Mutating a minibinder against a bacterial DUF4440 protein

The target was a bacterial DUF4440 domain-containing protein.

Target sequence: MTQVRQAIEEENAKFGEAVRQADGAAIAGLYTEDATLLPPDSDLIKGRGGIEAFWKGGLQMGIKEAVLTTVDLSGGGDLAYEIGKFALKIQPEGQEPIEQKGKYVVVWKKAPDAGWKLHVDIWNSGPAATQGR

Starting binder: MKKKIKRVLSIIENLAKKLENGETDVEESIPMLLFLMSMVISYFPSPEMKKLYKKVFDLFLRKEVTKEELKEFYKSLRDIIEKEQ

Predicted starting complex, target first:
């Protein structure tokens, strides 16, 4: 599990880099071809093409940075599930920047020749970070 | 009025202006709007807002939307957010 966690954290770093490069195709490439995206209170977006369109929309809205932090990881064989937290920095044109935080579950699937890819991705907003601990 | 509401309304107005000015087209605008709705739905979870969100999701799947229809969608979204503050 330690090697799997490291590999998945490396894939999360690739996600963050693709966001910094504003590269929606690179983001979508981190998903399996038949992946499912589950935005908050939405129906399913199925397939890499729809996932690419969704994230390109977010990049055009001004996503500049995504930080993904693994909280818990489990699974076996070629399947893993990750519980994580995210922070998005968004700079809409002509507006003050926005930070959106939340949490996610990602089901990861390992392909023999391609490594770990996001297969199912569900998230929702977390509480506002107004209370320090 | 909360700062968050004002910020979301300002974002909506900017997106609508870009569409009107030809800086975006309908094809680009629908994914942007879907992302916006996914971001704000937790702040504005009324039945009216959820209905609009489902409508933009349907547009995301279908692709046959006029510029005028999308302008009316932006107006409806703004009106709901202003009413719920």
């Amino acid at each position: 599990m330690t090697q799997v966690r490291q590999a998945i954290e490396e894939e999360n770093a690739k996600f963050g880099e693709a966001v910094r490069q504003a590269d929606g195709a690179a983001i979508a490439g981190l998903y399996t071809e038949d992946a499912t995206l589950l935005p908050p209170d939405s129906d399913l977006i199925k397939g890499r093409g729809g996932i690419e369109a969704f994230w390109k929309g977010g990049l055009q809205m001004g996503i500049k940075e995504a930080v993904l932090t693994t909280v818990d990881l489990s699974g076996g064989g070629d399947l893993a599930y990750e519980i994580g937290k995210f922070a998005l920095k968004i700079q809409p044109e002509g507006q003050e920047p926005i930070e959106q935080k939340g949490k996610y579950v990602v089901v990861w699937k390992k392909a023999p020749d391609a490594g770990w890819k996001l297969h199912v991705d569900i998230w929702n907003s977390g509480p506002a970070a107004t209370q320090g601990r | 009025m909360k700062k968050k509401i004002k910020r979301v309304l300002s974002i909506i107005e900017n997106l609508a202006k870009k569409l009107e000015n030809g800086e975006t087209d309908v094809e680009e605008s629908i994914p942007m709007l879907l992302f916006l709705m996914s971001m704000v739905i937790s702040y504005f979870p009324s039945p009216e807002m959820k209905k609009l969100y489902k409508k933009v999701f349907d547009l995301f799947l279908r692709k046959e939307v006029t510029k005028e229809e999308l302008k009316e969608f932006y107006k409806s979204l703004r009106d709901i957010i202003e009413k719920e503050q």

All structures and binding outcomes here were predicted by computation, not measured.

Round 1. The binder mutations R7A and Y53G left the predicted hold on the target far looser than at the start. A7 still touched target I98 but lost arginine's salt bridge to E96. Glycine gave up the tyrosine's hydrogen bond to the target's P40 backbone and its packing on D41 and S42. Either loss could have been responsible, and the starting binder remained the working design.

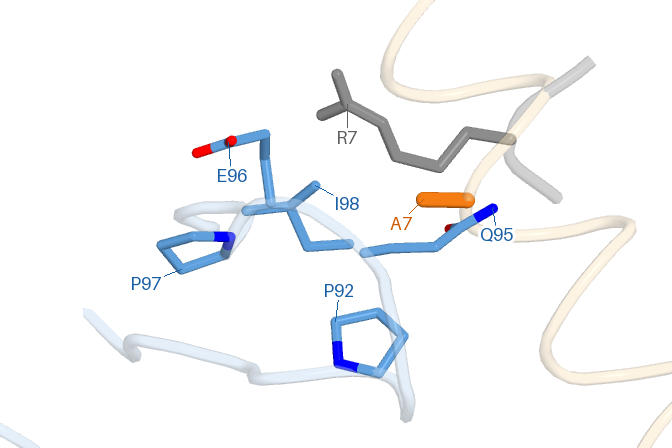
R7A near target P92, E96 and I98, with the old side chain gray, the new one orange and target residues blue. The close-ups each come from a single predicted structure, whose polar contacts are dashed; the text follows the consensus of the predictions, so the two can differ.

Round 2. K50Y hurt predicted binding and was dropped. The lysine had made no lasting target contact, whereas tyrosine rested against target D41. Elsewhere, binder M32 lost touch with target M61, so adding a contact did not guarantee a net gain.

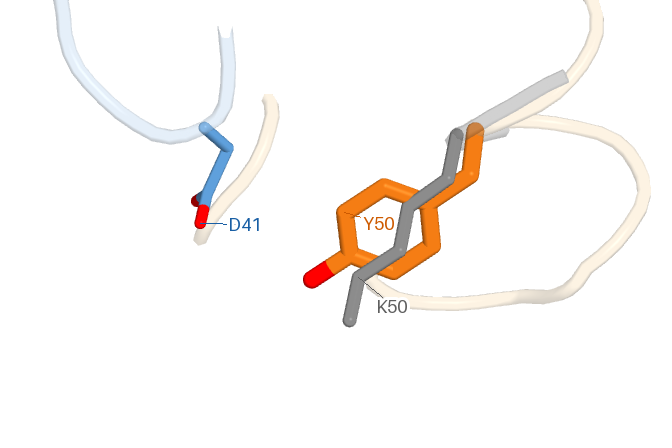
K50Y beside target D41.

Round 3. The variant with M32Q and F57M was predicted to bind far more weakly than the working design. It could not be placed reliably on the target. Binder M32 had covered target G57, Q60 and M61, and binder F57 had covered target D43, L44 and I45. Polar glutamine may have suited its patch poorly, but the mutations were not separated.

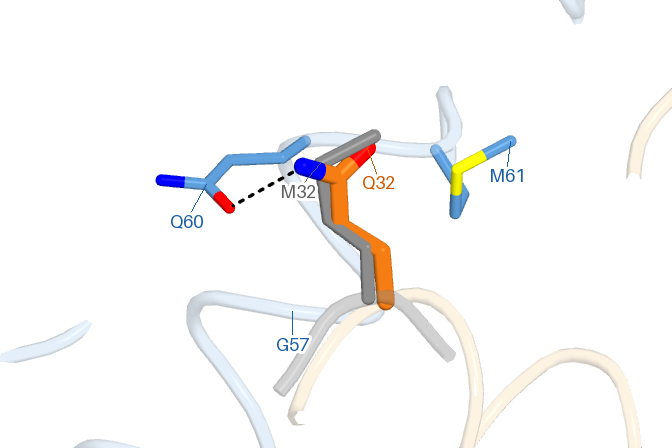
M32Q with target G57, Q60 and M61.

Round 4. R7F was expected to leave the binder less able to bind. The ring lay against target P92 and I98 but could not pair with E96, and binder L15 and M32 slipped off target M61. Nonpolar packing seemed a poor substitute for a polar interaction here.

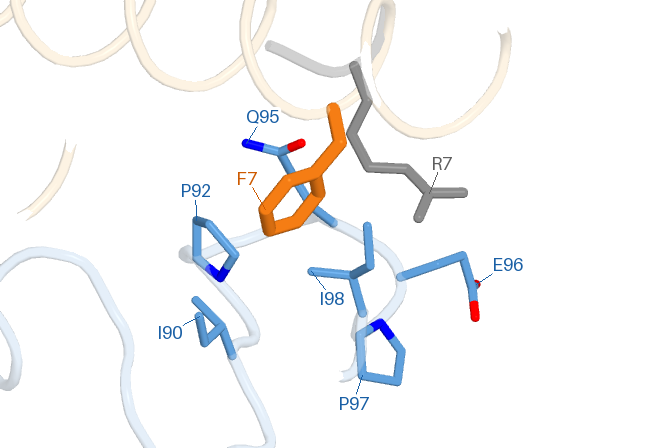
R7F among target I90, P92, E96 and I98.

Round 5. With K18L, predicted affinity sank far below that of the working design. The lysine had formed a salt bridge with target E93, which uncharged leucine cannot do. No dependable binding mode emerged, suggesting that this charge pair helped anchor the binder's first helix.

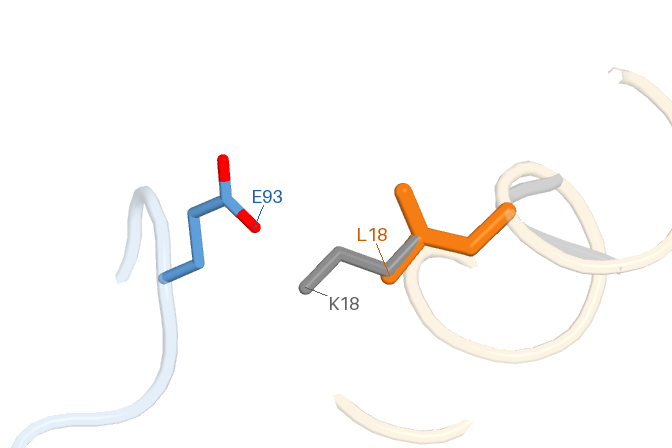
K18L by target E93, with the variant overlaid on the earlier design's pose.

Round 6. F60L greatly loosened the modelled hold on the target. The phenylalanine, in the binder's third helix, had nestled against target I45, A53 and F54. Leucine is also hydrophobic, but smaller and not flat, and it probably filled this patch poorly. The variant's placement was uncertain.

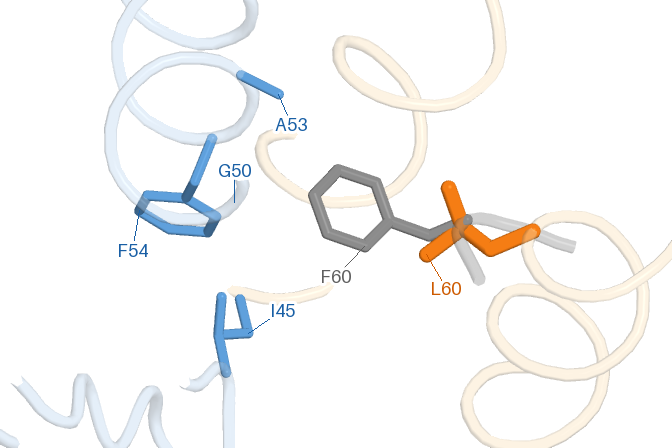
F60L near target I45, A53 and F54, with the variant overlaid on the earlier design's pose.

Round 7. Together, S38A and S42T badly hurt predicted binding. In the binder's second helix, S38 had touched target F54, and S42 had hydrogen-bonded to target S125. One mutation removed a hydroxyl and the other added a methyl, but without a trustworthy model of the complex, the cause was unclear.

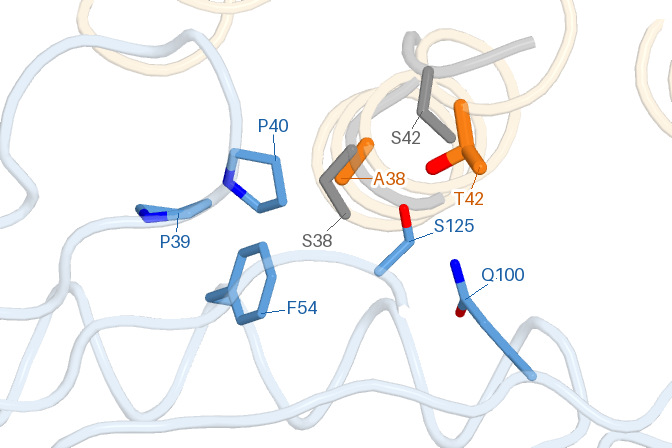
S38A and S42T near target P40, F54, Q100 and S125.

Round 8. The variant carrying R7M and I41L was computed to bind much more weakly. M7 touched target Q95 in place of E96 and I98, while L41 kept target D41 but lost P40. Position 7 had again lost its polar interaction, although the leucine may have shared the blame.

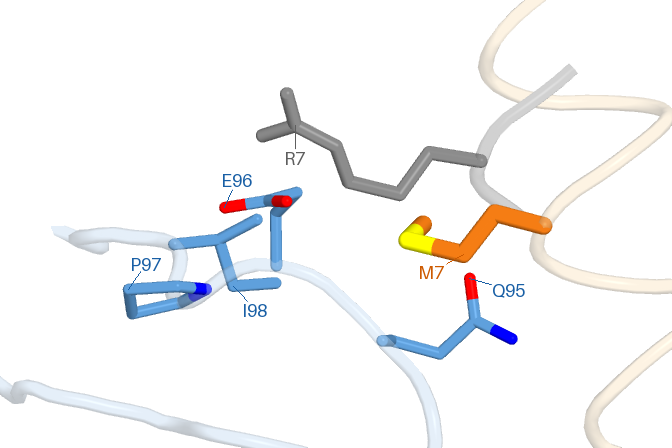
R7M with target Q95, E96, P97 and I98.

Round 9. F60V was expected to leave the binder far less able to bind. Like leucine, valine yielded no convincing complex. It is shorter still, and presumably could not span target I45, A53 and F54 as the ring had.

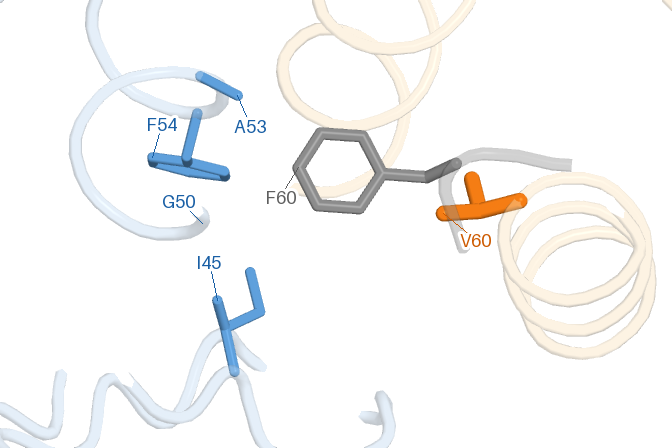
F60V near target I45, G50, A53 and F54.

Round 10. With L36V and Y53H, predicted affinity fell far below that of the working design, still the starting sequence. Binder L36 had leaned on target M61, while Y53 had lain along the target's P40–S42 loop. Both replacements shortened the reach of a contacting side chain, but no reliable structure showed which mattered.

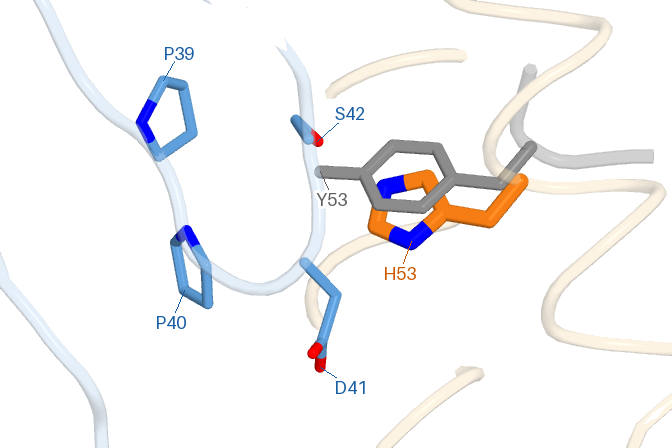
Y53H beside target P39, P40, D41 and S42.

Round 11. M39V with F57M tightened the predicted hold, and both entered the working design. V39 still packed against target Q100, though a backbone hydrogen bond was lost. M57 kept target D43 and I45 but not L44, and binder D58 came close to the like-charged target D43. These contacts did not explain the gain. Still, methionine was evidently acceptable at 57, which cast suspicion on M32Q in round 3.

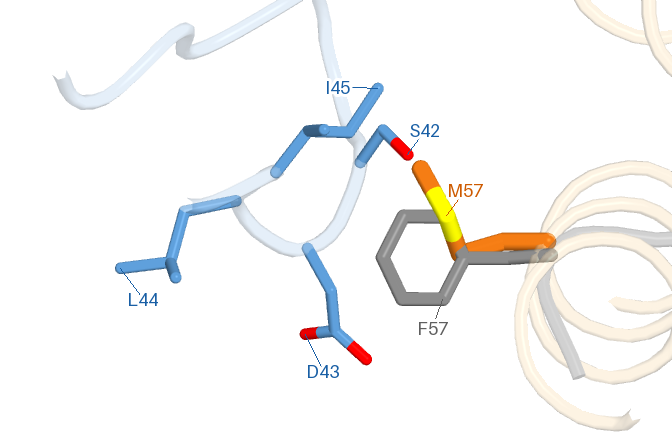
F57M with target S42, D43, L44 and I45.

Round 12. R7Q helped predicted binding and was carried forward. In the updated working design, R7 had been hydrogen-bonding to the backbone of target P97 instead of pairing with E96. Glutamine bonded to the target's E96 backbone and kept the packing on I98. Given the results with alanine, phenylalanine and methionine, this position seemed to need hydrogen bonding more than charge.

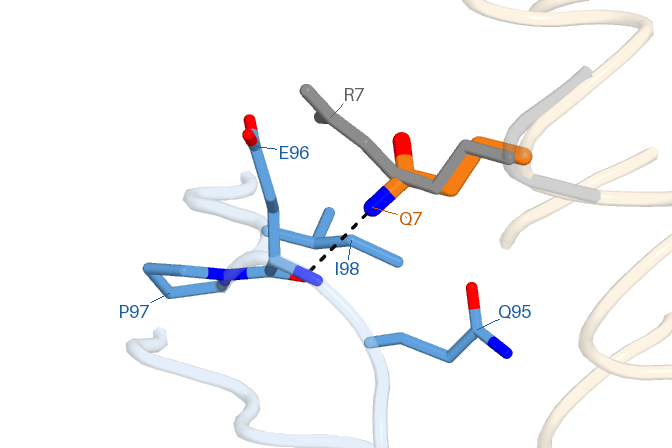
R7Q near target Q95, E96, P97 and I98.

Round 13. F60V, retried on the new working design, was again predicted to bind far more weakly. The ring had been contacting target I45, G50, A53 and F54, and without it the binder found no well-defined position. Gains elsewhere apparently could not make up for its loss.

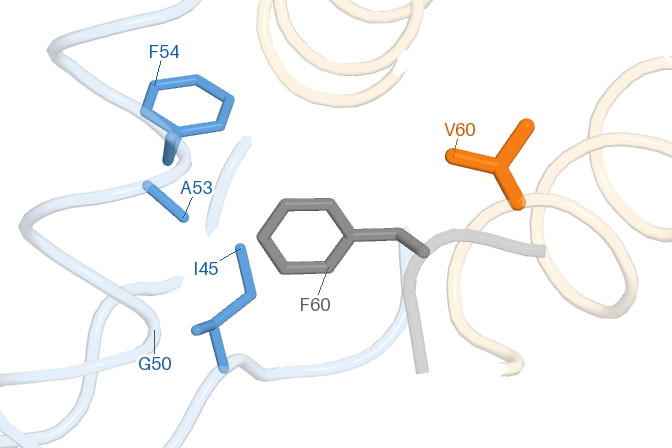
F60V by target I45, G50, A53 and F54, with the variant overlaid on the earlier design's pose.

Round 14. N14Y was expected to leave the binder less able to bind than the working design. Asparagine had only grazed target E93, whereas tyrosine pressed against P92 and E93. However, binder Q7 switched its hydrogen bond from target E96 to P97, and binder L15 lost target M61. The bulky ring may have nudged the first helix out of place.

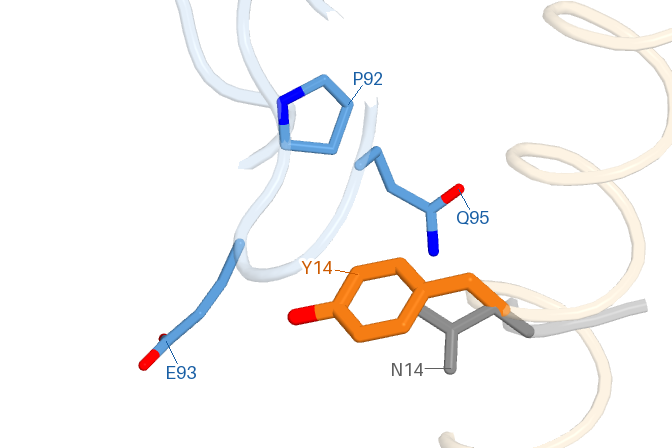
N14Y with target P92, E93 and Q95.

Round 15. With L34T, predicted affinity dropped below that of the working design. Both side chains touched target F54, but the smaller, more polar threonine probably covered its ring less well. Binder S38 also gained contact with that ring, while binder M57 lost target D43.

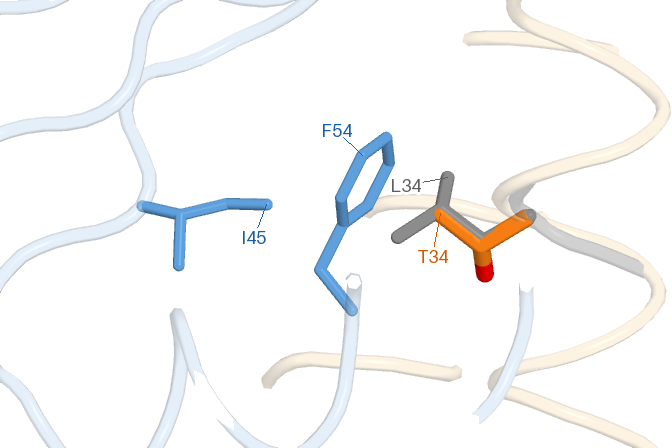
L34T near target I45 and F54.

Round 16. P31S with S42P tightened the modelled hold, and both were kept. Binder P31 had only brushed the target helix, whereas serine hydrogen-bonded to the backbone of target A53. Binder P42 gave up the hydrogen bond to target S125, and binder V39 gained packing on target I90. The new bond and packing plausibly outweighed the loss, but neither mutation was tested alone.

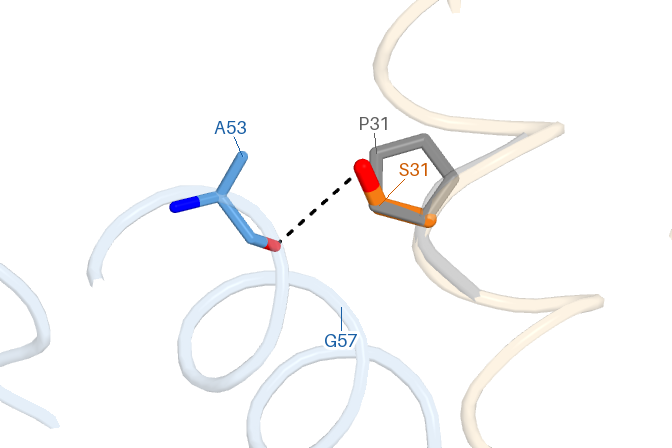
P31S beside target A53 and G57.

The best design combined R7Q, P31S, M39V, S42P and F57M. It had a confidently modelled interface and was predicted to bind far better than the starting binder.

Final binder: MKKKIKQVLSIIENLAKKLENGETDVEESISMLLFLMSVVIPYFPSPEMKKLYKKVMDLFLRKEVTKEELKEFYKSLRDIIEKEQ

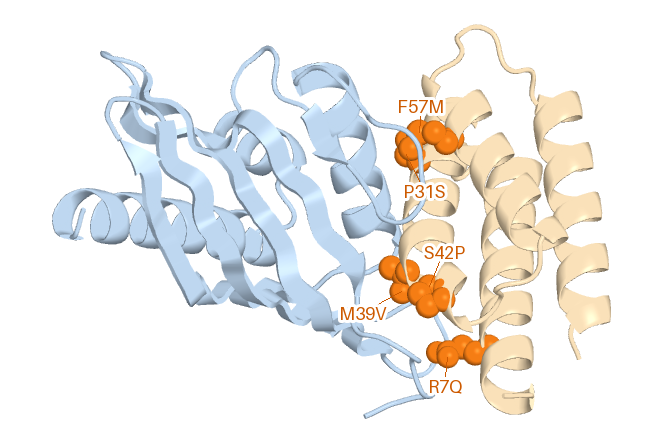
The final complex, with the target pale blue, the binder pale orange and side chains that differ from the start as orange spheres.

For this target, the predictions favored nonpolar coverage of the surface around its F54 and M61. The binder supplied this with an aromatic ring at 60, leucine at 34, and the hydrophobic I11, L15, M32, F35 and L36. Binder V39 and M57 extended the coverage to target I90 and I45, respectively, although they were introduced together.

Around that core, the predictions favored well-placed polar groups on the binder: glutamine at 7 for the target's E96 backbone, and lysine at 18 for the charge of target E93. With less certainty, they supported tyrosine at 53 for the target's P40 backbone and serine at 31 for its A53 backbone. The hydrogen bond from binder position 42 appeared dispensable.

The predictions argued against smaller aliphatic residues at binder position 60, threonine at 34, nonpolar residues at 7 or 18, and tyrosine at 14 or 50, where new contacts came with losses elsewhere.